# A nanobody against a DUF2007 protein

The target is a DUF2007 domain-containing protein from Bacteroidota. Its binding site combines the edge of a β-strand, the face of a neighbouring helix and nearby loops.

Target sequence: MESHYKKIYSGNFIIIQLLSARLEEAGINPIVKDESHLGLSAVGVSDYQGEIDLYVNENEMDKAGQVIEDTLSRMKSENKD

Starting nanobody (VHH): QVQLVESGGGLVQAGGSLRLSCAASGLGSSFGLRAWFRRAPGKEREFVAAIGRYIGLTYYADSVKGRFTISRDHAKNTVSLQMNSLRPEDTAVYYCAAADYWIADGRLPPSTMDYWGQGTRVTVSA

Predicted starting complex, target first:
Amino acid sequence: MESHYKKIYSGNFIIIQLLSARLEEAGINPIVKDESHLGLSAVGVSDYQGEIDLYVNENEMDKAGQVIEDTLSRMKSENKD
Amino acid sequence: QVQLVESGGGLVQAGGSLRLSCAASGLGSSFGLRAWFRRAPGKEREFVAAIGRYIGLTYYADSVKGRFTISRDHAKNTVSLQMNSLRPEDTAVYYCAAADYWIADGRLPPSTMDYWGQGTRVTVSA
């Protein structure tokens, strides 16, 4: 693991896929990590499939955070504005 | 040594308003997410509101939407909860909480928070 990467989000696979795509559109290449699932594969992992970690370079945190929050805001859209 | 300190709790009549504040201090007090939880007598801690660090995306529990507003002051590293139209069922100890990174959206369980304050009591009389 590169020494300057930091965890910025943790969530389910579907959300991670969307966030990764949006970060890549913004020129950020995140690292996706699902360590909780690999450690439990032998003992019935179905109860853990919702948690995957997303990492970005420390110097990209502000831009990545804005992309992530903006994306999550659009997903929340109840159109009540 | 992150420290979260709540203030602003007290006794208020139903229909009234109260504003809670949470100051954060210590090394590493830049969080991805700040939140308020509450615990009513005999109940488990429940999510109330959260605000993100970057654009200020907010989340609210259904029971408080339209009545409570979470906000933050970057200069003072504080987060506030404006509570309007208070009801007796809002009576609880209110806790400030924070997470180092953004957690899955929706109804955040307490186990997702990395840091907790000591709590401030809010009592809403009929």

The binder's CDR3 runs along target strand residues K7 to S10, while CDR2 lies against the target helix from M61 to K76. Numbering is sequential along each chain rather than by an antibody scheme, and mutations always belong to the binder. All structures and outcomes here are computed, so experiments might show something different. Each trial is compared with the parent sequence, the best design so far.

## The strand edge and the helix face

Trial 1 is Y54F+W102Y+I103V. Binder Y54 lies on the helix, W102 pairs its backbone with target I8 and S10 while touching Y9, E69 and L72, and binder I103 grazes the strand. This variant is predicted to bind better and becomes the parent sequence. Y102 keeps the backbone pairing, contacts target I68 and hydrogen-bonds to E69, while binder F54 and V103 behave much like their predecessors. A hydroxyl suits a carboxylate partner, so Y102 is a plausible contributor, though it is not tested alone.

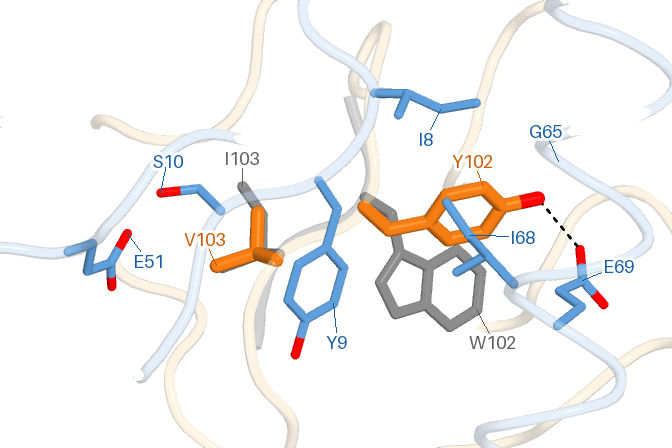
W102Y+I103V near target Y9, I68 and E69, with old side chains gray, new ones orange and target residues blue. In every panel, a dashed line is a polar contact in that particular model; the text follows the consensus of the predictions, so the two can differ.

Trial 2 is F54M+Y101N+R107D. Binder F54 covers target D62, G65, Q66 and E69; binder Y101 spans target K7 to S10; binder R107 brushes target E51. For predicted binding, the combination is harmful. M54 loses target D62, N101 loses target Y9 and S10, and D107 has no lasting contact. Removing the rings probably leaves less surface buried.

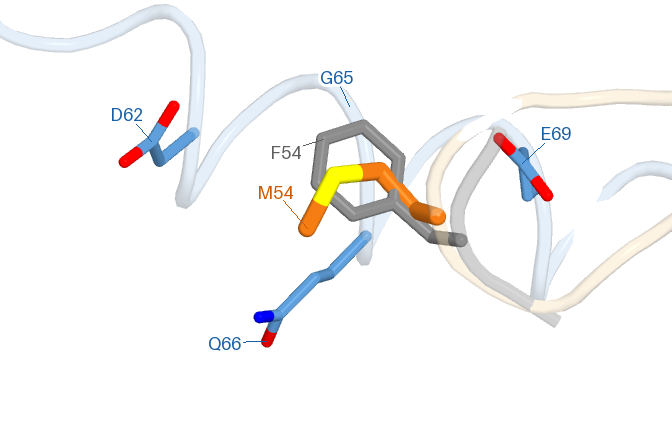
F54M beside target D62, G65, Q66 and E69.

Trial 3, G56D+T58A, changes residues whose backbones hydrogen-bond to target E69 and K76, respectively. When the pair enters the parent sequence, predicted binding declines. A58 keeps its bond, but D56 does not, and binder A104 loses its backbone pairing with target S10. Aspartate may be repelled by target E69, or may resist a turn that glycine makes easily.

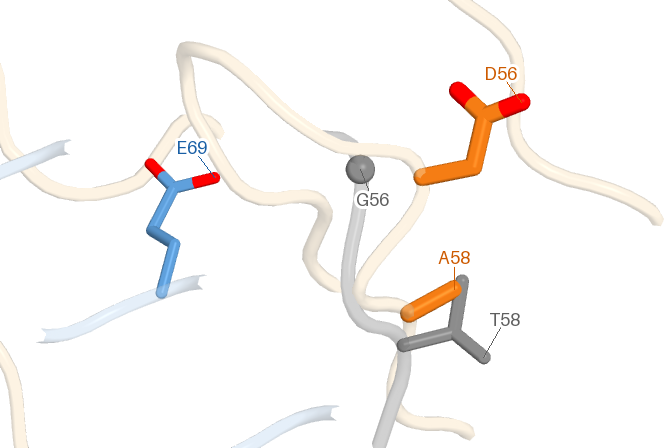
G56D+T58A with target E69.

Trial 4 is G32I+R53Y+R107Q. Binder G32, in CDR1, only skims target E69, the R53 backbone bonds to that same glutamate, and R107 lightly meets target E51. The variant is expected to bind worse. I32 reaches target I8 and Y53 keeps the backbone bond, but Q107 has no steady partner and CDR2 contacts shift along the helix. Losing two arginines near an acidic surface may outweigh the added contact.

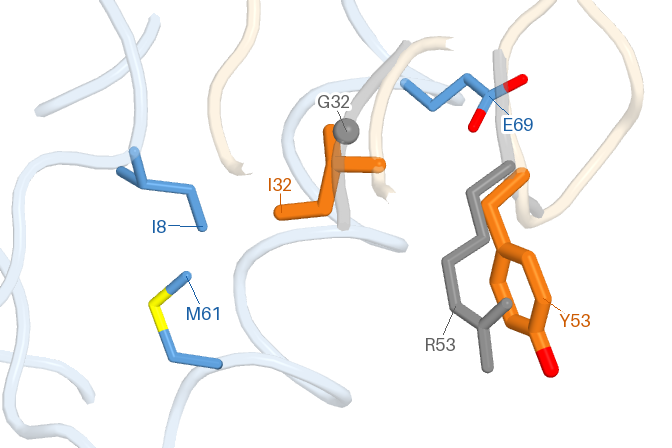
G32I+R53Y near target I8, M61 and E69.

## Between strand and helix

Trial 5 is F54Y+I55G+Y102F. Binder F54 and I55 both rest against target E69, which also accepts a hydrogen bond from binder Y102. For computed binding, these mutations are very harmful. The binder cannot be placed reliably, so its new contacts are unknown. Phenylalanine lacks the hydroxyl of Y102 and glycine may loosen CDR2, and either could matter.

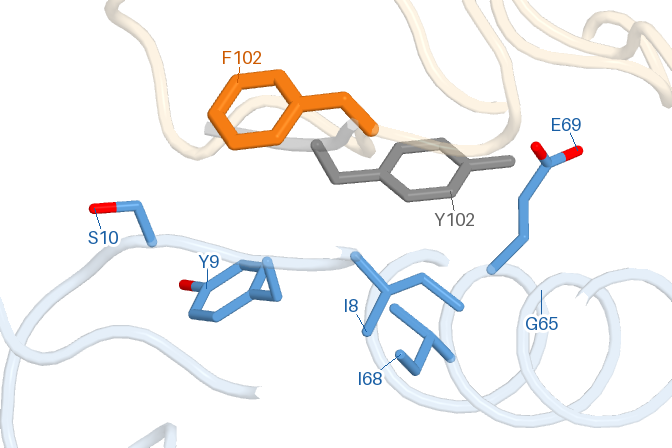
Y102F among target Y9, G65, I68 and E69.

Trial 6 is R53K+L57H+A104K. The backbones of binder R53 and A104 bond to target E69 and S10, respectively, while binder L57 lies against target L72, S73 and K76. With these mutations, predicted binding falls sharply. No dependable arrangement of the complex emerges. Polar histidine may be a poor partner for target L72, but there are no contacts to confirm this.

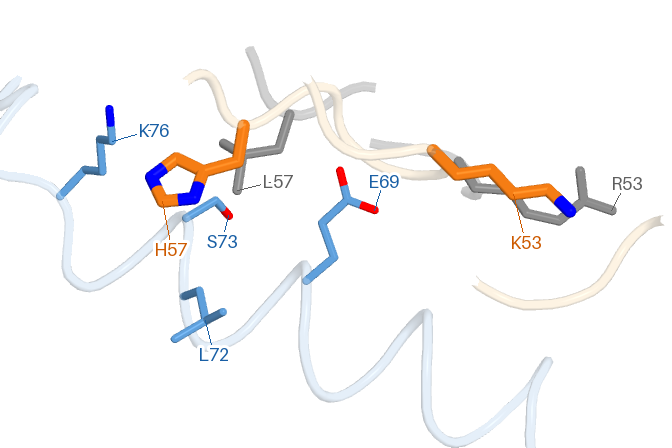
R53K+L57H near target E69, L72, S73 and K76.

Trial 7 is S30Y+L57Y+Y102N. Binder S30 just reaches target D62, L57 sits by target L72, and Y102 bridges strand and helix. The variant is predicted to bind far worse. Its position on the target is uncertain. Asparagine may be too short for the bridge, and tyrosine too bulky at binder position 57.

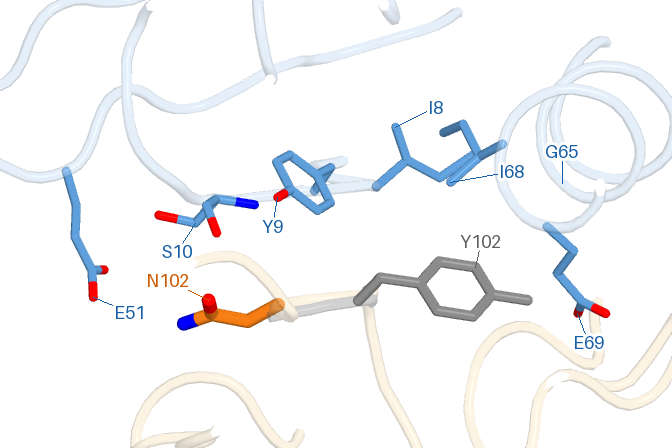
Y102N among target I8, Y9, I68 and E69.

## Along the strand and its adjoining loop

Trial 8 is G32L+A104D. Binder G32 has only glancing contact with target E69, and A104 holds target S10 through its backbone. For predicted binding, the pair is highly beneficial, and it is carried forward. L32 meets the hydrophobic target residues I8 and M61. D104 keeps the backbone pairing and hydrogen-bonds to both the backbone and side chain of target N12, while binder Y102 gains a bond to the backbone of target G65. Both mutations appear to fill unused space with matching chemistry, though their shares cannot be separated.

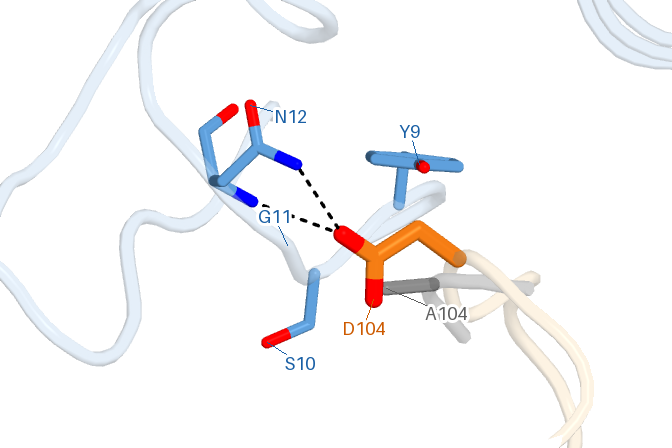
A104D beside target Y9, S10, G11 and N12.

Trial 9 is F31L+Y101P+P109I. Binder Y101 lies along target K7, I8 and S10, whereas binder F31 and P109 make no persistent contact. When these mutations are introduced, modelled binding drops steeply. The complex has no trustworthy geometry. Proline removes the ring and constrains the backbone, which could disturb the strand pairing next door.

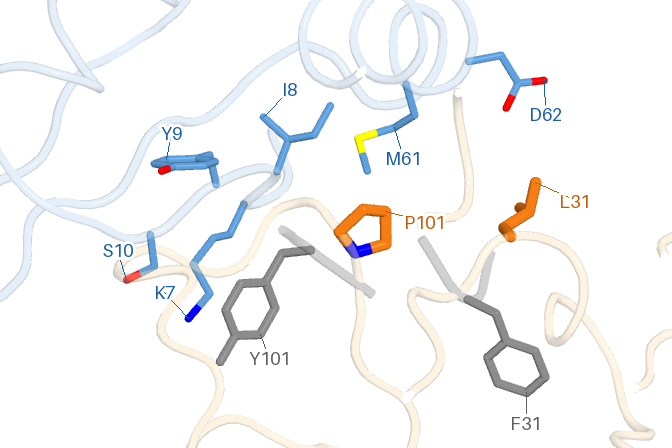
F31L+Y101P, laid onto the parent's pose, near target K7 to S10, M61 and D62.

Trial 10 is F54Y+Y102N+D104F. Binder F54 covers the helix, Y102 bonds to target G65 and E69, and D104 bonds to target S10 and N12. This variant is expected to bind much worse. Y54 gains a hydrogen bond to target D62, but N102 loses the helix entirely. F104 contacts target Y9 and L72 and gives up the bonds to S10 and N12. The lost polar network is a likely cause.

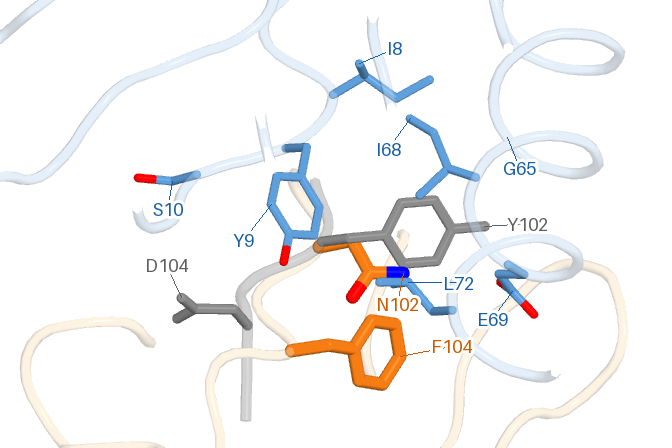
Y102N+D104F among target Y9, S10, E69 and L72.

Trial 11, F54Y+Y102W+V103I, restores three starting residues. In the parent, F54 lies on the helix, Y102 links helix and strand, and V103 grazes target Y9 and S10. For predicted binding, the reversal is very harmful. Y54 again bonds to target D62. W102 retains strand pairing and broad contact, but lacks the hydrogen bonds to target G65 and E69, suggesting that aromatic bulk cannot replace a well-placed hydroxyl.

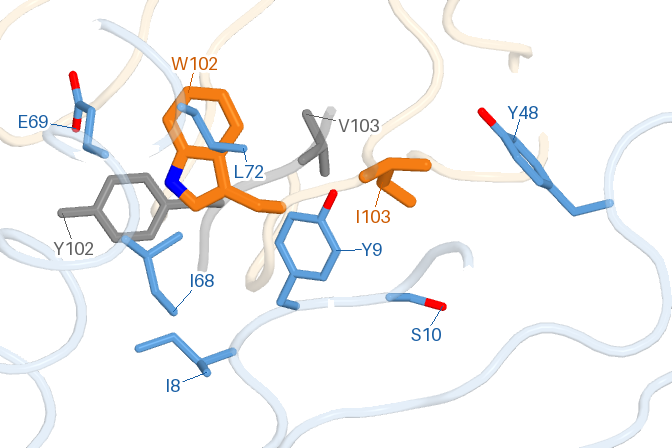
Y102W+V103I near target Y9, S10, I68, E69 and L72.

## The helix and the interface rim

Trial 12 is R53A+G56M+L57G. The binder's R53 backbone bonds to target E69, G56 sits at the edge of that residue, and L57 touches target L72 and S73. Once these mutations are in place, computed binding declines greatly. The A53 and M56 backbones both bond to target E69, but G57 loses leucine's contacts, and binder Y102 loses its bond to target G65. Backbone bonds apparently cannot make up for the missing side chains.

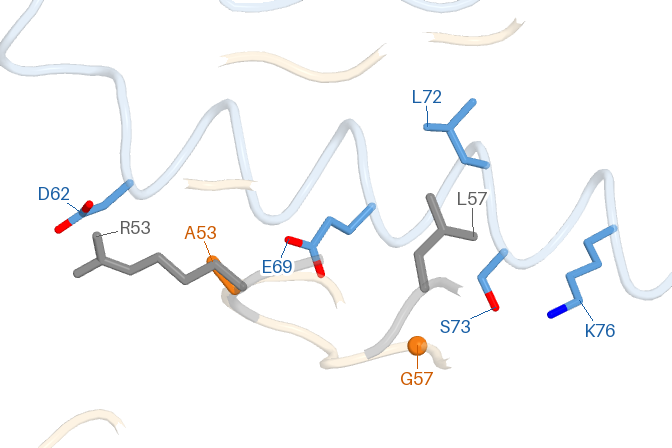
R53A+L57G along target D62, E69, L72, S73 and K76.

Trial 13 is L32I+Y102I+V103I. Binder L32 touches target I8 and M61, Y102 reaches across to target G65 and E69, and V103 skims the strand. The variant is modelled to bind far worse. I32 loses target I8, and I103 remains peripheral. I102 keeps the strand pairing but loses target G65 and E69, again suggesting that a hydrophobic side chain alone is insufficient there.

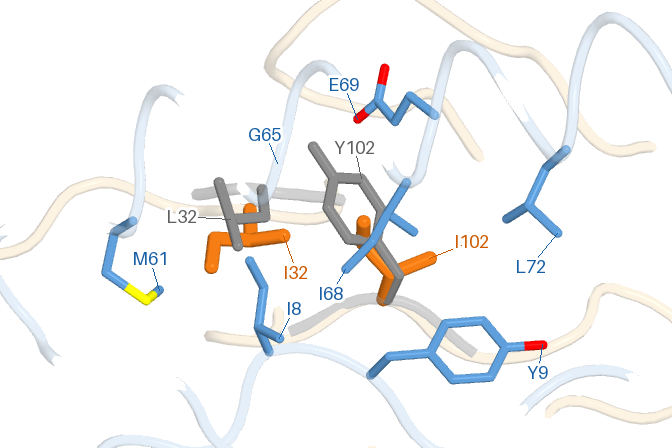
L32I+Y102I among target I8, Y9, M61, I68 and E69.

Trial 14 is L32I+F54G+L57E. All three binder residues rest on the helix: L32 at target M61, F54 around target G65, and L57 at target L72. For predicted binding, the set is severely harmful. No reliable bound structure is obtained. Glycine removes a broad contact surface, and glutamate brings negative charge toward target E69, so both are reasonable suspects.

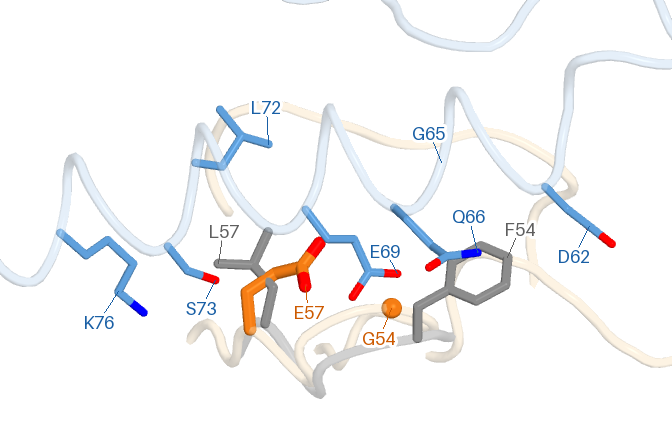
F54G+L57E, laid onto the parent's pose, along target D62, G65, E69 and L72.

Trial 15 is F54Y+A99T+M113F. Binder F54 contacts target D62, G65, Q66 and E69, while binder A99 and M113 have no regular partner. When these mutations enter the parent sequence, predicted binding holds steady, and the parent is retained. Y54 adds a hydrogen bond to target D62, and the other two remain out of contact. An exposed hydrogen bond may gain little because it replaces bonds to water. This also suggests that F54Y is not the main problem in trials 5, 10 and 11.

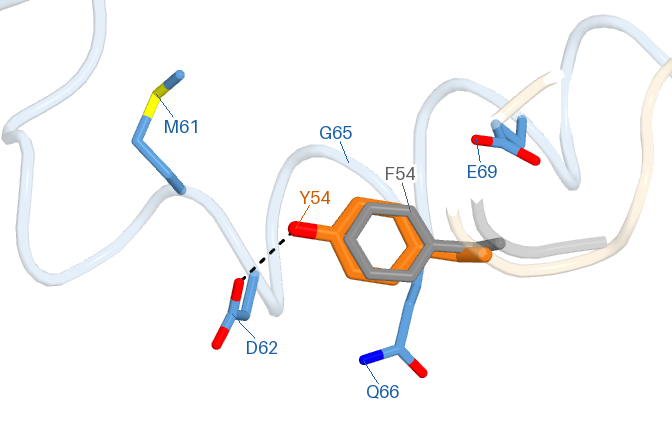
F54Y beside target M61, D62, G65, Q66 and E69.

Trial 16 is L57I+A99T+Y101F. Binder L57 meets target L72 and S73, Y101 covers target K7, I8 and S10, and binder A99 makes no steady contact. The variant is predicted to bind about the same and is not kept. I57 contacts target E69, L72 and K76, and F101 preserves the strand contacts, so the hydroxyl at 101 seems dispensable. A new salt bridge from binder D100 to target K6 brings no evident net gain.

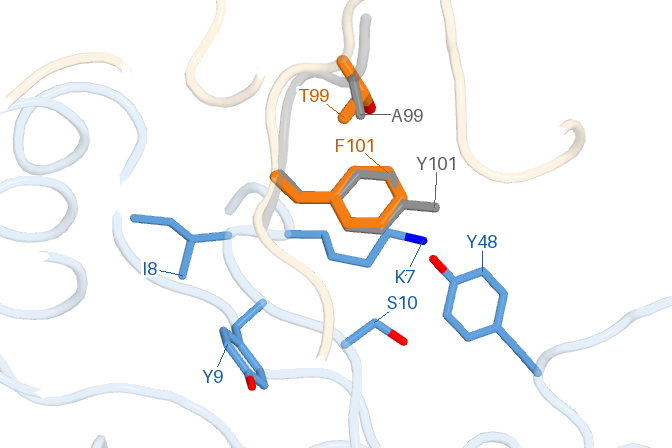
A99T+Y101F near target K7, I8, Y9 and S10.

Trial 17 is F31L+I55L. Binder F31 has no stable contact, while I55 touches target E69 and D70 and bonds to E69 through its backbone. For modelled binding, the pair is inconsequential, and the parent stays. L55 reproduces those contacts and L31 remains unengaged, as expected of mild substitutions. Binder Y102 loses its bond to target G65, which suggests that this particular bond is not essential.

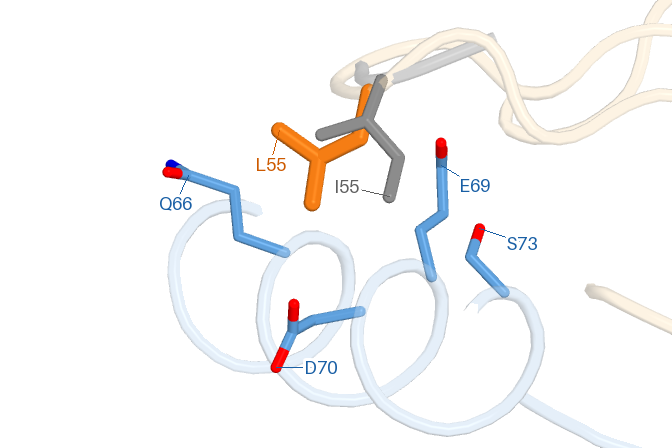
I55L beside target Q66, E69, D70 and S73.

Trial 18 is I55L+L57I+D105E. Binder I55 rests on target E69 and D70, L57 on target L72 and S73, and binder D105 has no lasting partner. With these mutations, predicted binding improves, and all three are kept. E105 forms a salt bridge with target K76, and binder R107 gains a hydrogen bond to target Q49 and a salt bridge with target E51. L55 and I57 make the same contacts as in the neutral trials 17 and 16. Glutamate's longer reach is therefore a plausible explanation, although D105E is not isolated.

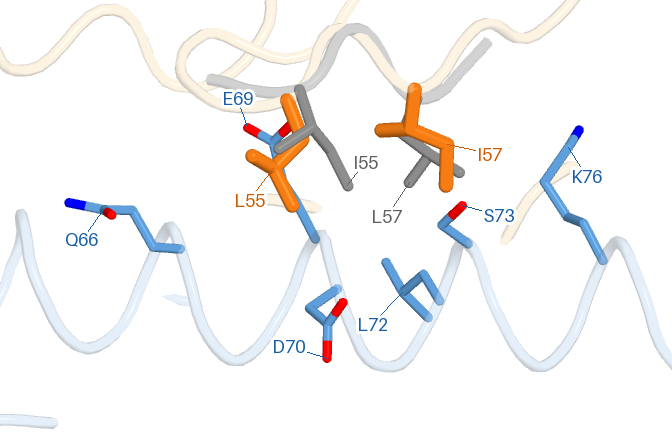
I55L+L57I along target E69, D70, L72 and K76.

## The whole interface

The best design comes from trial 18 and is predicted to bind far better than the start. It carries G32L+Y54F+I55L+L57I+W102Y+I103V+A104D+D105E.

Final sequence: QVQLVESGGGLVQAGGSLRLSCAASGLGSSFLLRAWFRRAPGKEREFVAAIGRFLGITYYADSVKGRFTISRDHAKNTVSLQMNSLRPEDTAVYYCAAADYYVDEGRLPPSTMDYWGQGTRVTVSA

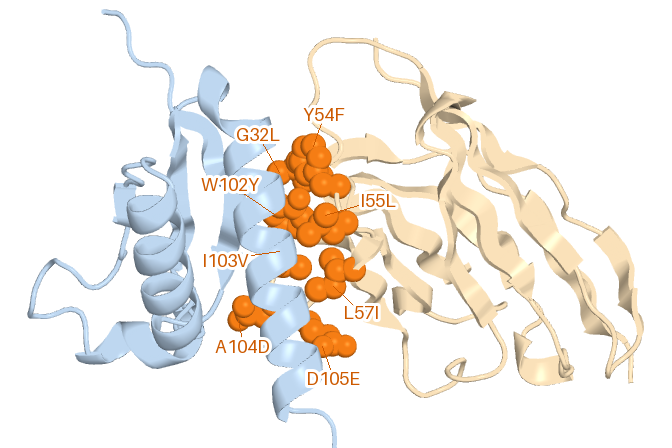
The final complex, with the target pale blue, the binder pale orange and side chains that differ from the start as orange spheres.

Along the strand, the predictions favor a CDR3 whose backbone pairs with target I8 and S10. They favor an aromatic ring at binder position 101, a tyrosine at 102 that reaches across to target E69, and an aspartate at 104 that bonds to target N12, even though it ends up near the like-charged target E51. Leucine at binder position 32 adds hydrophobic cover for target I8.

Along the helix, the predictions favor a CDR2 backbone that hydrogen-bonds to target E69 and K76, with phenylalanine or tyrosine at binder position 54 and leucine or isoleucine at 55 and 57. At the rim, binder E105 and R107 complement the charges of target K76 and E51.

Because every trial combines mutations, the things to avoid are inferences too. The predictions disfavor designs that replace binder Y102, remove the rings at 54 or 101, replace G56, put glycine or a polar or aromatic residue at 57, or put lysine or phenylalanine at 104.